# Reading a Nanobody Interface on PrtN

A histidine in a short loop, with a proline on one side and a leucine on the other, gives this binding site its character. It offers an aromatic, polar surface beside a helical face rich in arginine. The target is pyocin activator protein PrtN, a bacterial transcriptional activator of pyocin genes, and the binder is a nanobody. The structures and the direction of every binding change below were computed; none was confirmed by measurement.

Target sequence: MSDLVKRLESQFNTALLPAETVRVNFFPHLSEDTFNRRARANDLGFPIIRTDRSQKAAMFVHVDDLASYLESRRTVAVHEHVTLSRSMSHA

Starting nanobody sequence: EVQLVESGGGLVQTGGSLRLSCTASGSSSGFSSAGWYRQVPGTQYELVAGINGRGSTNYEDSVKGRFTISRDNAKNTLYLQMNSLKPEDTGMYYCAGFNLRLFSRSWGQGTQVTVSS

Structure prediction before any mutation:
């Protein structure tokens, strides 16, 4: 279990976060409608867990998947920084 | 460690304005996303306004057109301009943000906004 996973579980006192909790805390710049539309379209970059197959089913995110997503976003940002620095060096 | 310090709350008449400020300090003070939240006693926190690192914003319906969130990256400061205030805007206002480099979410201590009729 990664250190980030432990911190997320401790902060929210659950391993399974309601999707709205994830939005309010990590995607405050997205409206509920936009966030939910992207969640239903699997367009957020992490899995969405539904209680059933209906469009009205409650949506959840597991802390493991959220932590993996956040870690990957940091890794991509670091890679982009190194790539830009390397391009400037070759110029 | 990132510290958030809010200011700008107070007592104001209906129709008045306030500007809240939230300054981030510490060795790694940037936020990838941040927002203003409020709590009326006996209720859960609600997101009032949010902003990301590229300046994209979102507002609760009840404050659209009256409140404006902004940031000053040079000062590591998040603002909430509140115009046309109503008594129902009364509450404790908090800023919060997520620092991707530190993998930490930080909350301020809160600042009280009271709108008298």
């Amino acid at each position: 279990m990664s250190d980030l996973v432990k911190r997320l579980e401790s902060q929210f006192n659950t391993a399974l976060l309601p999707a709205e909790t994830v939005r309010v805390n990590f995607f405050p710049h997205l409206s509920e409608d936009t966030f939910n539309r992207r969640a239903r379209a699997n367009d957020l970059g992490f899995p969405i867990i539904r209680t059933d197959r209906s469009q009205k089913a409650a949506m959840f995110v597991h802390v493991d998947d959220l932590a993996s997503y956040l870690e990957s976003r940091r890794t991509v940002a670091v890679h982009e920084h190194v790539t830009l620095s390397r391009s400037m060096s070759h110029a | 460690e990132v510290q958030l310090v809010e200011s700008g709350g107070g007592l104001v008449q209906t129709g008045g304005s306030l500007r809240l400020s939230c300054t981030a300090s510490g060795s790694s003070s940037g936020f990838s996303s941040a927002g203003w939240y409020r709590q009326v006693p006996g209720t859960q926190y609600e997101l009032v306004a949010g902003i990301n690192g590229r300046g994209s914003t979102n507002y609760e319906d009840s404050v659209k057109g009256r409140f404006t969130i902004s940031r000053d990256n040079a000062k590591n400061t998040l603002y909430l301009q509140m115009n046309s205030l109503k008594p129902e805007d009364t509450g404790m206002y908090y800023c919060a943000g997520f620092n991707l480099r530190l993998f930490s979410r930080s909350w301020g201590q809160g600042t009280q906004v009271t709108v008298s009729s």

Residues are numbered sequentially along each chain. The histidine is target His29, in the loop running from Pro28 to Ser31. In the starting model, binder Asn52 packed against it, while binder Asn58 packed along His29, Leu30 and Ser31 and used its side chain to hydrogen-bond the backbone of Pro28 and Leu30. Framework residues Tyr37 and Leu47 covered target Val24, and binder Arg105 gripped target Asn25. On the helical side, binder Phe98, Leu100 and Phe103 lay over a surface that included target Leu70, Arg73 and Arg74. This design was the first incumbent, the running best against which each trial was compared.

## Trial 1: Asn58Ser

The substitution replaced binder Asn58, in CDR2, whose side chain hydrogen-bonded the backbone of target Pro28 and Leu30 and packed on His29, Leu30 and Ser31. For the Asn58Ser variant, we would expect binding to be much weaker than the incumbent's, so the incumbent stayed. The model gave no reliable placement for Ser58. Serine is shorter and lacks the amide, which probably left it poorly suited to replace those contacts.

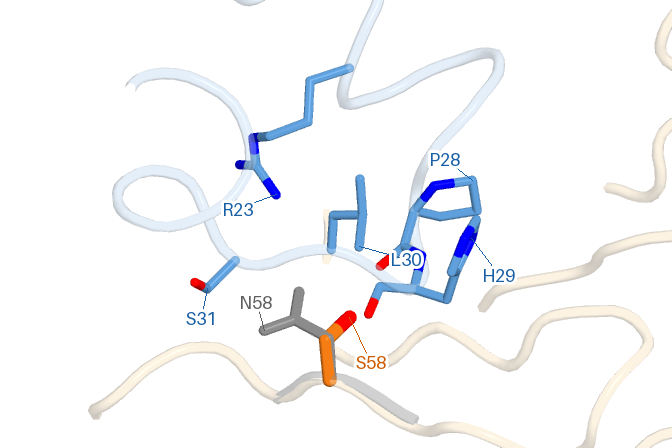
Asn58Ser laid onto the earlier design's pose, with the old side chain in gray, the new one in orange and target residues, including Pro28, His29 and Leu30, in blue. Each close-up shows one of several predicted models, with close polar atoms joined by dashes; only those that persist from model to model count as bonds in the text.

## Trial 2: Arg105His

Binder Arg105, in CDR3, hydrogen-bonded both the backbone and the side chain of target Asn25 and packed against it. With Arg105His, the binder was predicted to hold the target far less firmly, and the incumbent was retained. His105 could not be positioned with confidence. Histidine's shorter reach is a likely reason.

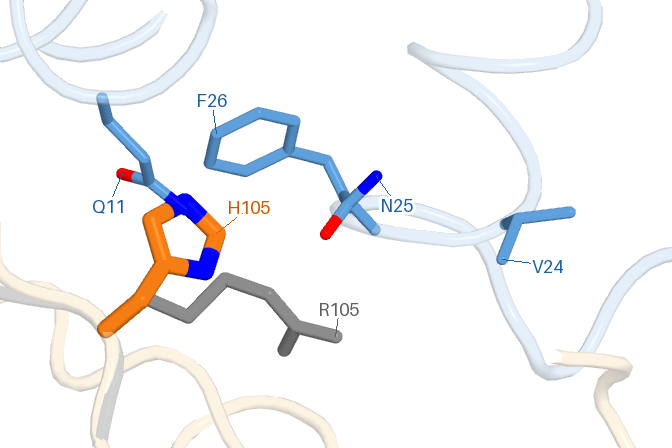
Arg105His laid onto the earlier design's pose, near target Val24, Asn25 and Phe26.

## Trial 3: Ala34Pro + Phe98Leu + Phe103Arg

Three binder positions changed together. Ala34, in CDR1, made only slight contact with target Pro28. In CDR3, Phe98 packed on Phe26 and Leu70, while Phe103 packed on Leu4, Leu70, Glu71 and Arg74 and hydrogen-bonded Arg7 through its own backbone. For the Ala34Pro + Phe98Leu + Phe103Arg variant, the predicted binding affinity declined sharply, leaving the incumbent in place. None of the new side chains had a dependable modelled position. Arg103 may have brought unwelcome positive charge near target Arg7 and Arg74, but the trial cannot separate its effect from the other two.

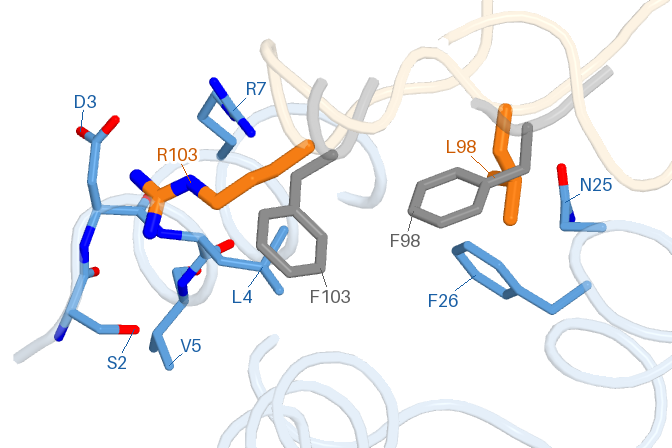
Phe98Leu and Phe103Arg laid onto the earlier design's pose, with target Leu4, Arg7 and Phe26 among the residues drawn.

## Trial 4: Asn52Gln

Binder Asn52, in CDR2, packed on target His29. Glutamine kept the amide but lengthened the side chain. Per the model, Asn52Gln probably impaired recognition of the target severely, and the incumbent was kept. No trustworthy arrangement emerged for Gln52. The extra length was perhaps hard to accommodate beside His29.

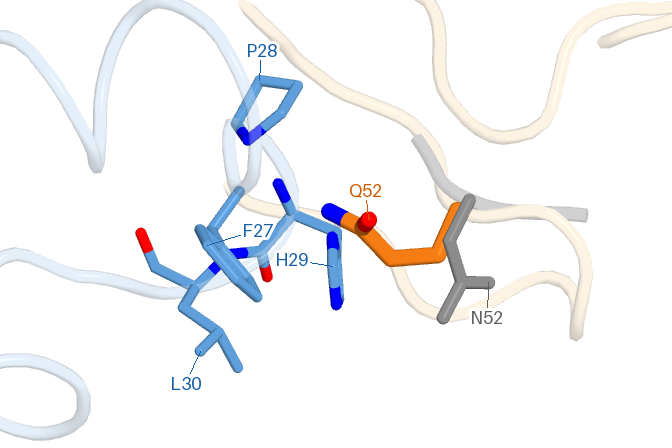
Asn52Gln laid onto the earlier design's pose, beside target Pro28, His29 and Leu30.

## Trial 5: Ser56His

Binder Ser56, also in CDR2, sat at the edge of the interface, making marginal contact with target His29. The predicted interaction between the target and the Ser56His variant suffered, plainly though less drastically than in the trials above, and the incumbent stood. The position of His56 remained uncertain. Its much larger ring may have crowded the edge of the loop.

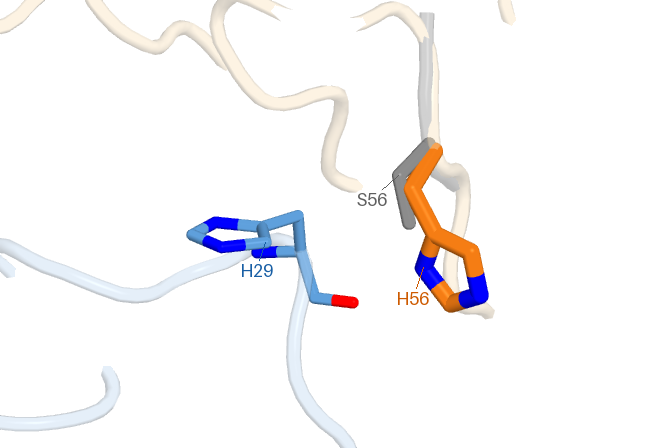
Ser56His laid onto the earlier design's pose, with target His29 drawn.

## Trial 6: Leu100Arg

Binder Leu100, in CDR3, packed on target Leu70, Arg73 and Arg74. Leu100Arg, applied to this binder, was predicted to yield a much looser binder of the target, so the incumbent was unchanged. Arg100 had no well-supported placement. A likely reason is charge: the substitution set a positive side chain against two target arginines.

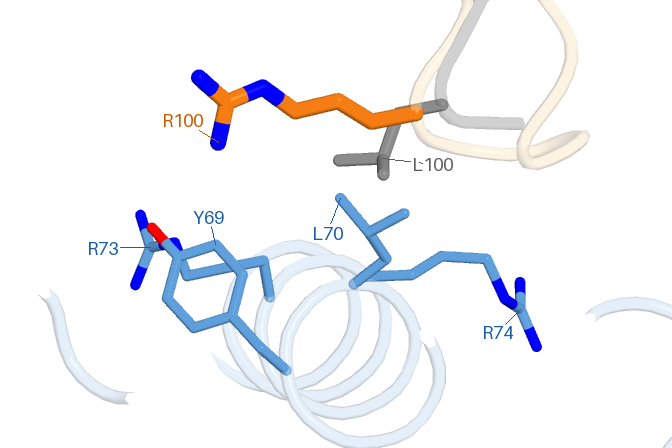
Leu100Arg laid onto the earlier design's pose, near target Leu70, Arg73 and Arg74.

## Trial 7: Leu100Lys

The same binder leucine, with the same contacts to Leu70, Arg73 and Arg74, was replaced by lysine. For the Leu100Lys variant, we would expect binding to be far weaker than the incumbent's, and the incumbent remained. Lys100 was not confidently located either. Lysine differs from arginine in shape but shares its positive charge, so repulsion from the target arginines again offers a reasonable inference.

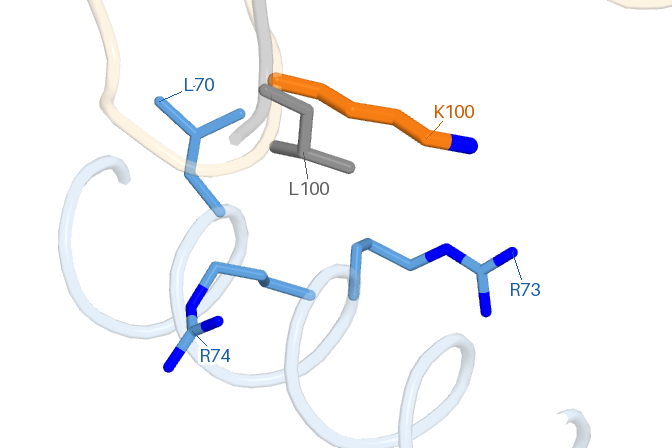
Leu100Lys laid onto the earlier design's pose, with target Leu70, Arg73 and Arg74 drawn.

## Trial 8: Asn52Thr

This substitution returned to binder Asn52 and its packing on target His29, exchanging the amide for a smaller, branched side chain with a hydroxyl. With Asn52Thr, the binder was predicted to hold the target much less firmly; the incumbent was not replaced. Thr52 lacked a reliable modelled position. Its different shape probably matched the asparagine's place poorly.

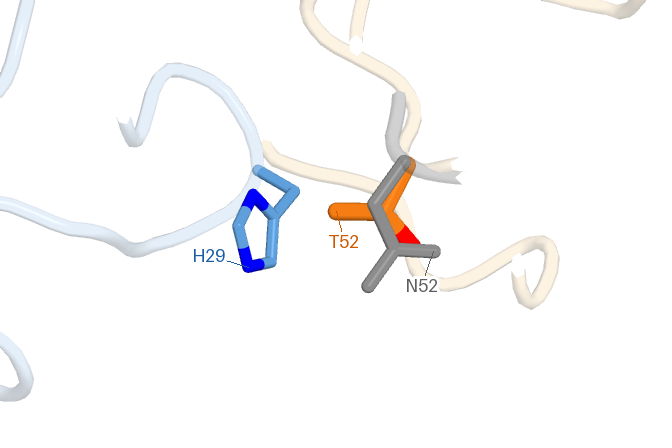
Asn52Thr laid onto the earlier design's pose, beside target His29.

## Trial 9: Ser29Phe

Binder Ser29, in CDR1, made no steady contact with the target. The substitution exchanged a small polar side chain for a large aromatic one. For the Ser29Phe variant, the predicted binding affinity improved, and this design became the new incumbent. Phe29 itself still made no steady target contact, so the contacts do not explain the gain.

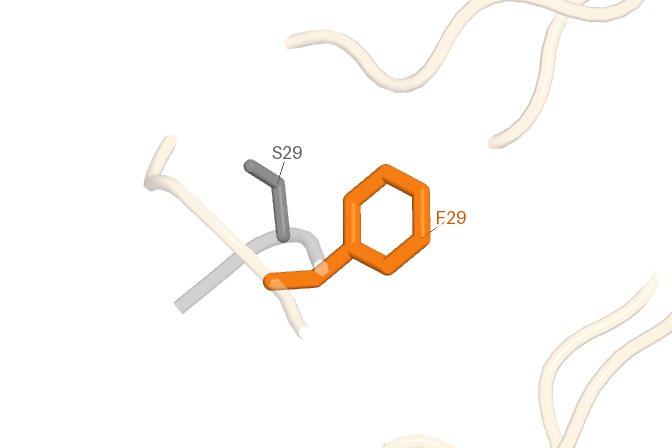
Ser29Phe, with the old binder laid onto the new pose; no target residue lies close enough to be drawn.

## Trial 10: Asn58Ser

The serine substitution at binder position 58 was now tested alongside Phe29. Asn58 still hydrogen-bonded the backbone of target Pro28 and Leu30 and packed on His29, Leu30 and Ser31. Per the model, Asn58Ser probably impaired recognition of the target severely, and the incumbent carrying Phe29 was retained. Once more, Ser58 could not be placed with confidence. The loss of the larger amide side chain remains the likely cause in this new background.

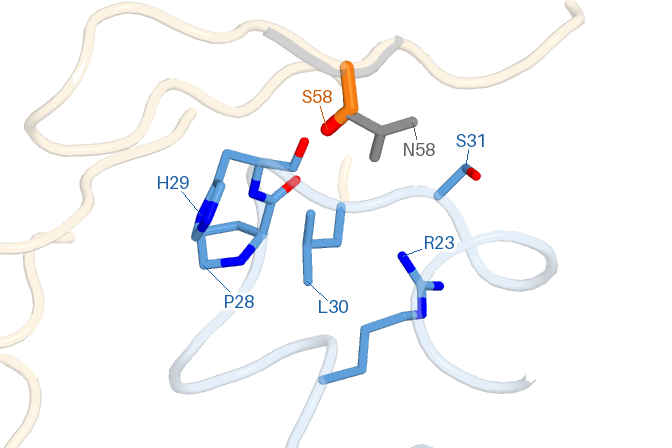
Asn58Ser laid onto the earlier design's pose, with target Pro28, His29, Leu30 and Ser31 among the residues drawn.

## Trial 11: Asn52Leu

Binder Asn52 still packed on target His29. Leucine is similar in size but has no polar group. The predicted interaction between the target and the Asn52Leu variant suffered greatly, and the incumbent held its place. The model offered no secure position for Leu52. A purely greasy side chain probably suited this polar spot badly.

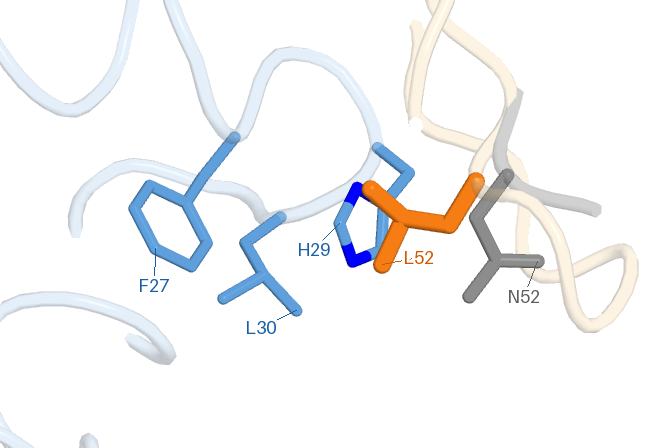
Asn52Leu laid onto the earlier design's pose, near target Phe27, His29 and Leu30.

## Trial 12: Asn58Ile

Isoleucine replaced binder Asn58, whose side chain both packed along the loop and hydrogen-bonded the backbone of target Pro28 and Leu30. Asn58Ile, applied to this binder, was predicted to yield a much looser binder of the target, and the incumbent was kept. Ile58 had no dependable placement. Isoleucine has bulk, but its side chain cannot form hydrogen bonds, a probable cause of the decline.

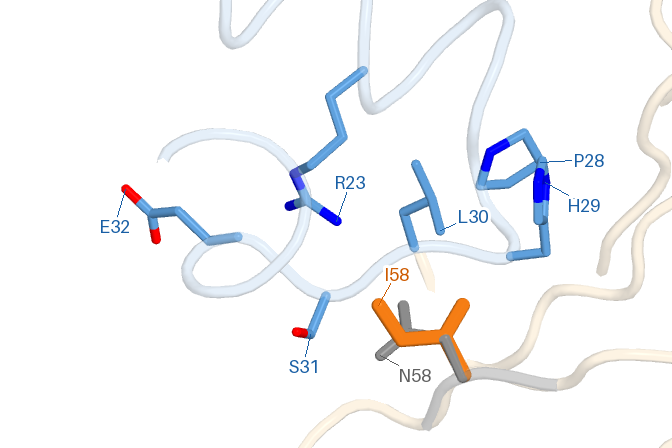
Asn58Ile laid onto the earlier design's pose, near target Pro28, His29, Leu30 and Ser31.

## Trial 13: Ser56Asn + Leu100Val + Phe103Leu

Three binder residues changed at once. Ser56 lightly touched target His29; Leu100 packed on Arg73 and Arg74; Phe103 packed on Leu4, Leu70, Glu71 and Arg74, with its backbone hydrogen-bonded to Arg7. For the Ser56Asn + Leu100Val + Phe103Leu variant, we would expect binding to be stronger than the incumbent's, and it became the new incumbent. The three new residues kept their predecessors' contacts, while the backbone of binder Arg101 gained a hydrogen bond to target Arg74. The smaller nonpolar side chains in CDR3 may have allowed a better fit, but no single substitution can be credited.

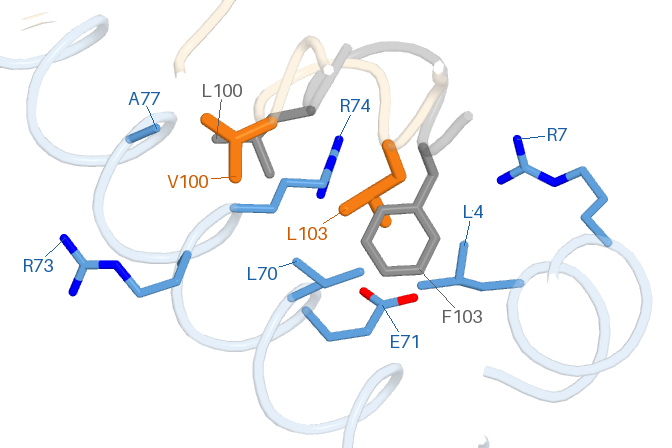
Leu100Val and Phe103Leu in close-up, with target Leu4, Arg7, Leu70, Arg73 and Arg74 among the residues drawn.

## Trial 14: Asn52Asp

Binder Asn52 packed on target His29; aspartate is nearly the same size but carries a negative charge. With Asn52Asp, the binder was predicted to hold the target about as firmly, and the incumbent was not displaced. Asp52 kept the packing on His29. Its close match in size and polarity probably explains why it was tolerated.

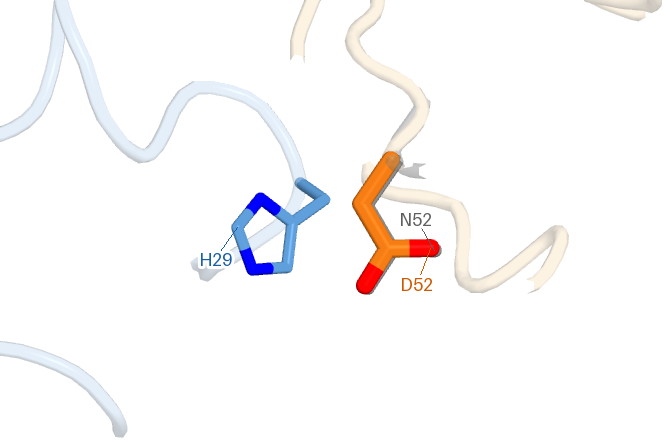
Asn52Asp in close-up, beside target His29.

## Trial 15: Ala34Met

Binder Ala34, in CDR1, made only light contact with target Pro28. Methionine is longer and still nonpolar. For the Ala34Met variant, the predicted binding affinity improved, making it the new incumbent. Met34 touched Pro28 no more than alanine had. Elsewhere, Phe29 now packed on target Ala77 and His81, and Ser33 exchanged a hydrogen bond to the backbone of Phe26 for one to His29. The larger side chain may have helped CDR1 settle differently, an indirect effect.

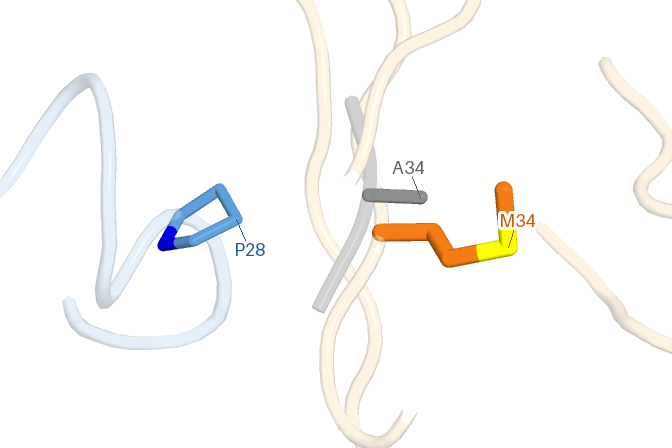
Ala34Met in close-up, near target Pro28.

## Trial 16: Arg105His

The histidine substitution at binder position 105 was tried in the updated design, where Arg105 still packed on target Asn25 and hydrogen-bonded its backbone and side chain. Per the model, Arg105His probably impaired recognition of the target severely, and the incumbent stayed. His105 again had no convincing position. The shorter side chain probably could not replace arginine's hold on Asn25.

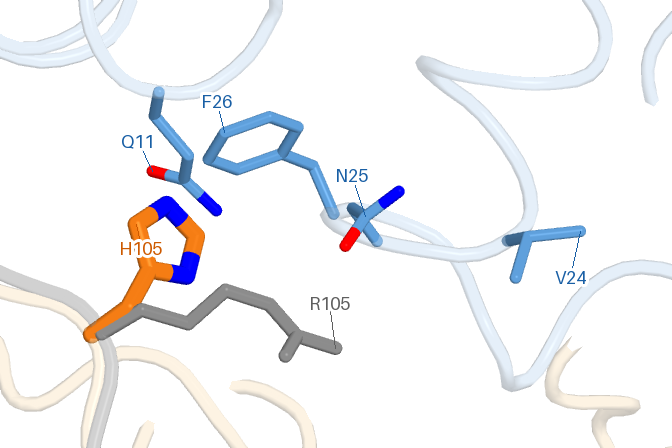
Arg105His laid onto the earlier design's pose, near target Val24, Asn25 and Phe26.

## The Best Design

The overall best was the Ala34Met design, which also carried Ser29Phe, Ser56Asn, Leu100Val and Phe103Leu. Its binding was predicted to be far stronger than the starting nanobody's, with a confidently modelled interface.

Final nanobody sequence: EVQLVESGGGLVQTGGSLRLSCTASGSSFGFSSMGWYRQVPGTQYELVAGINGRGNTNYEDSVKGRFTISRDNAKNTLYLQMNSLKPEDTGMYYCAGFNVRLLSRSWGQGTQVTVSS

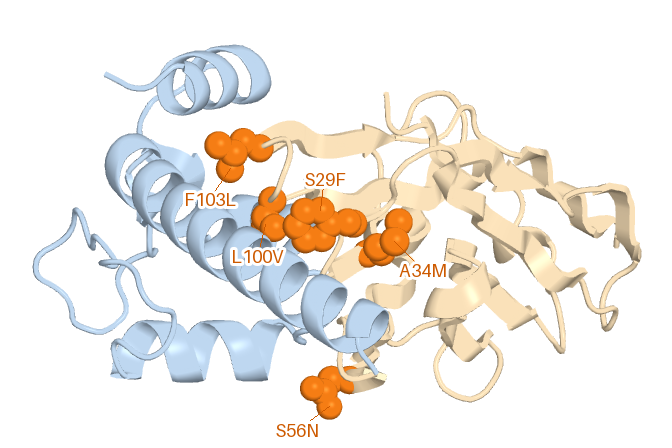
The whole final complex, with the target in pale blue, the binder in pale orange and the side chains that differ from the start as orange spheres.

## What This Target Wants from a Binder

The predictions favor keeping asparagine at binder position 58, where it combines packing along the target's 28–31 loop with hydrogen bonds to that loop's backbone; serine and isoleucine both fared much worse. Position 52, facing His29, favors a compact polar side chain: asparagine or aspartate, rather than glutamine, threonine or leucine. At position 105, arginine is favored over histidine for holding Asn25.

Opposite Arg73 and Arg74, position 100 favors a nonpolar residue and disfavors positive charge. Valine there and leucine at 103 belonged to a successful combination, so their separate merits are unknown. Arginine at 103 appeared only in a failed combination and deserves caution rather than a firm verdict. At position 56, histidine is disfavored, while asparagine was acceptable in company.

In CDR1, phenylalanine at 29 and methionine at 34 are both favored. In the final model, Phe29 packs on Ala77, Val78 and His81, although its first predicted gain came before any steady contact appeared. A residue that barely touches the target can therefore still matter, and a contact list alone may not reveal why.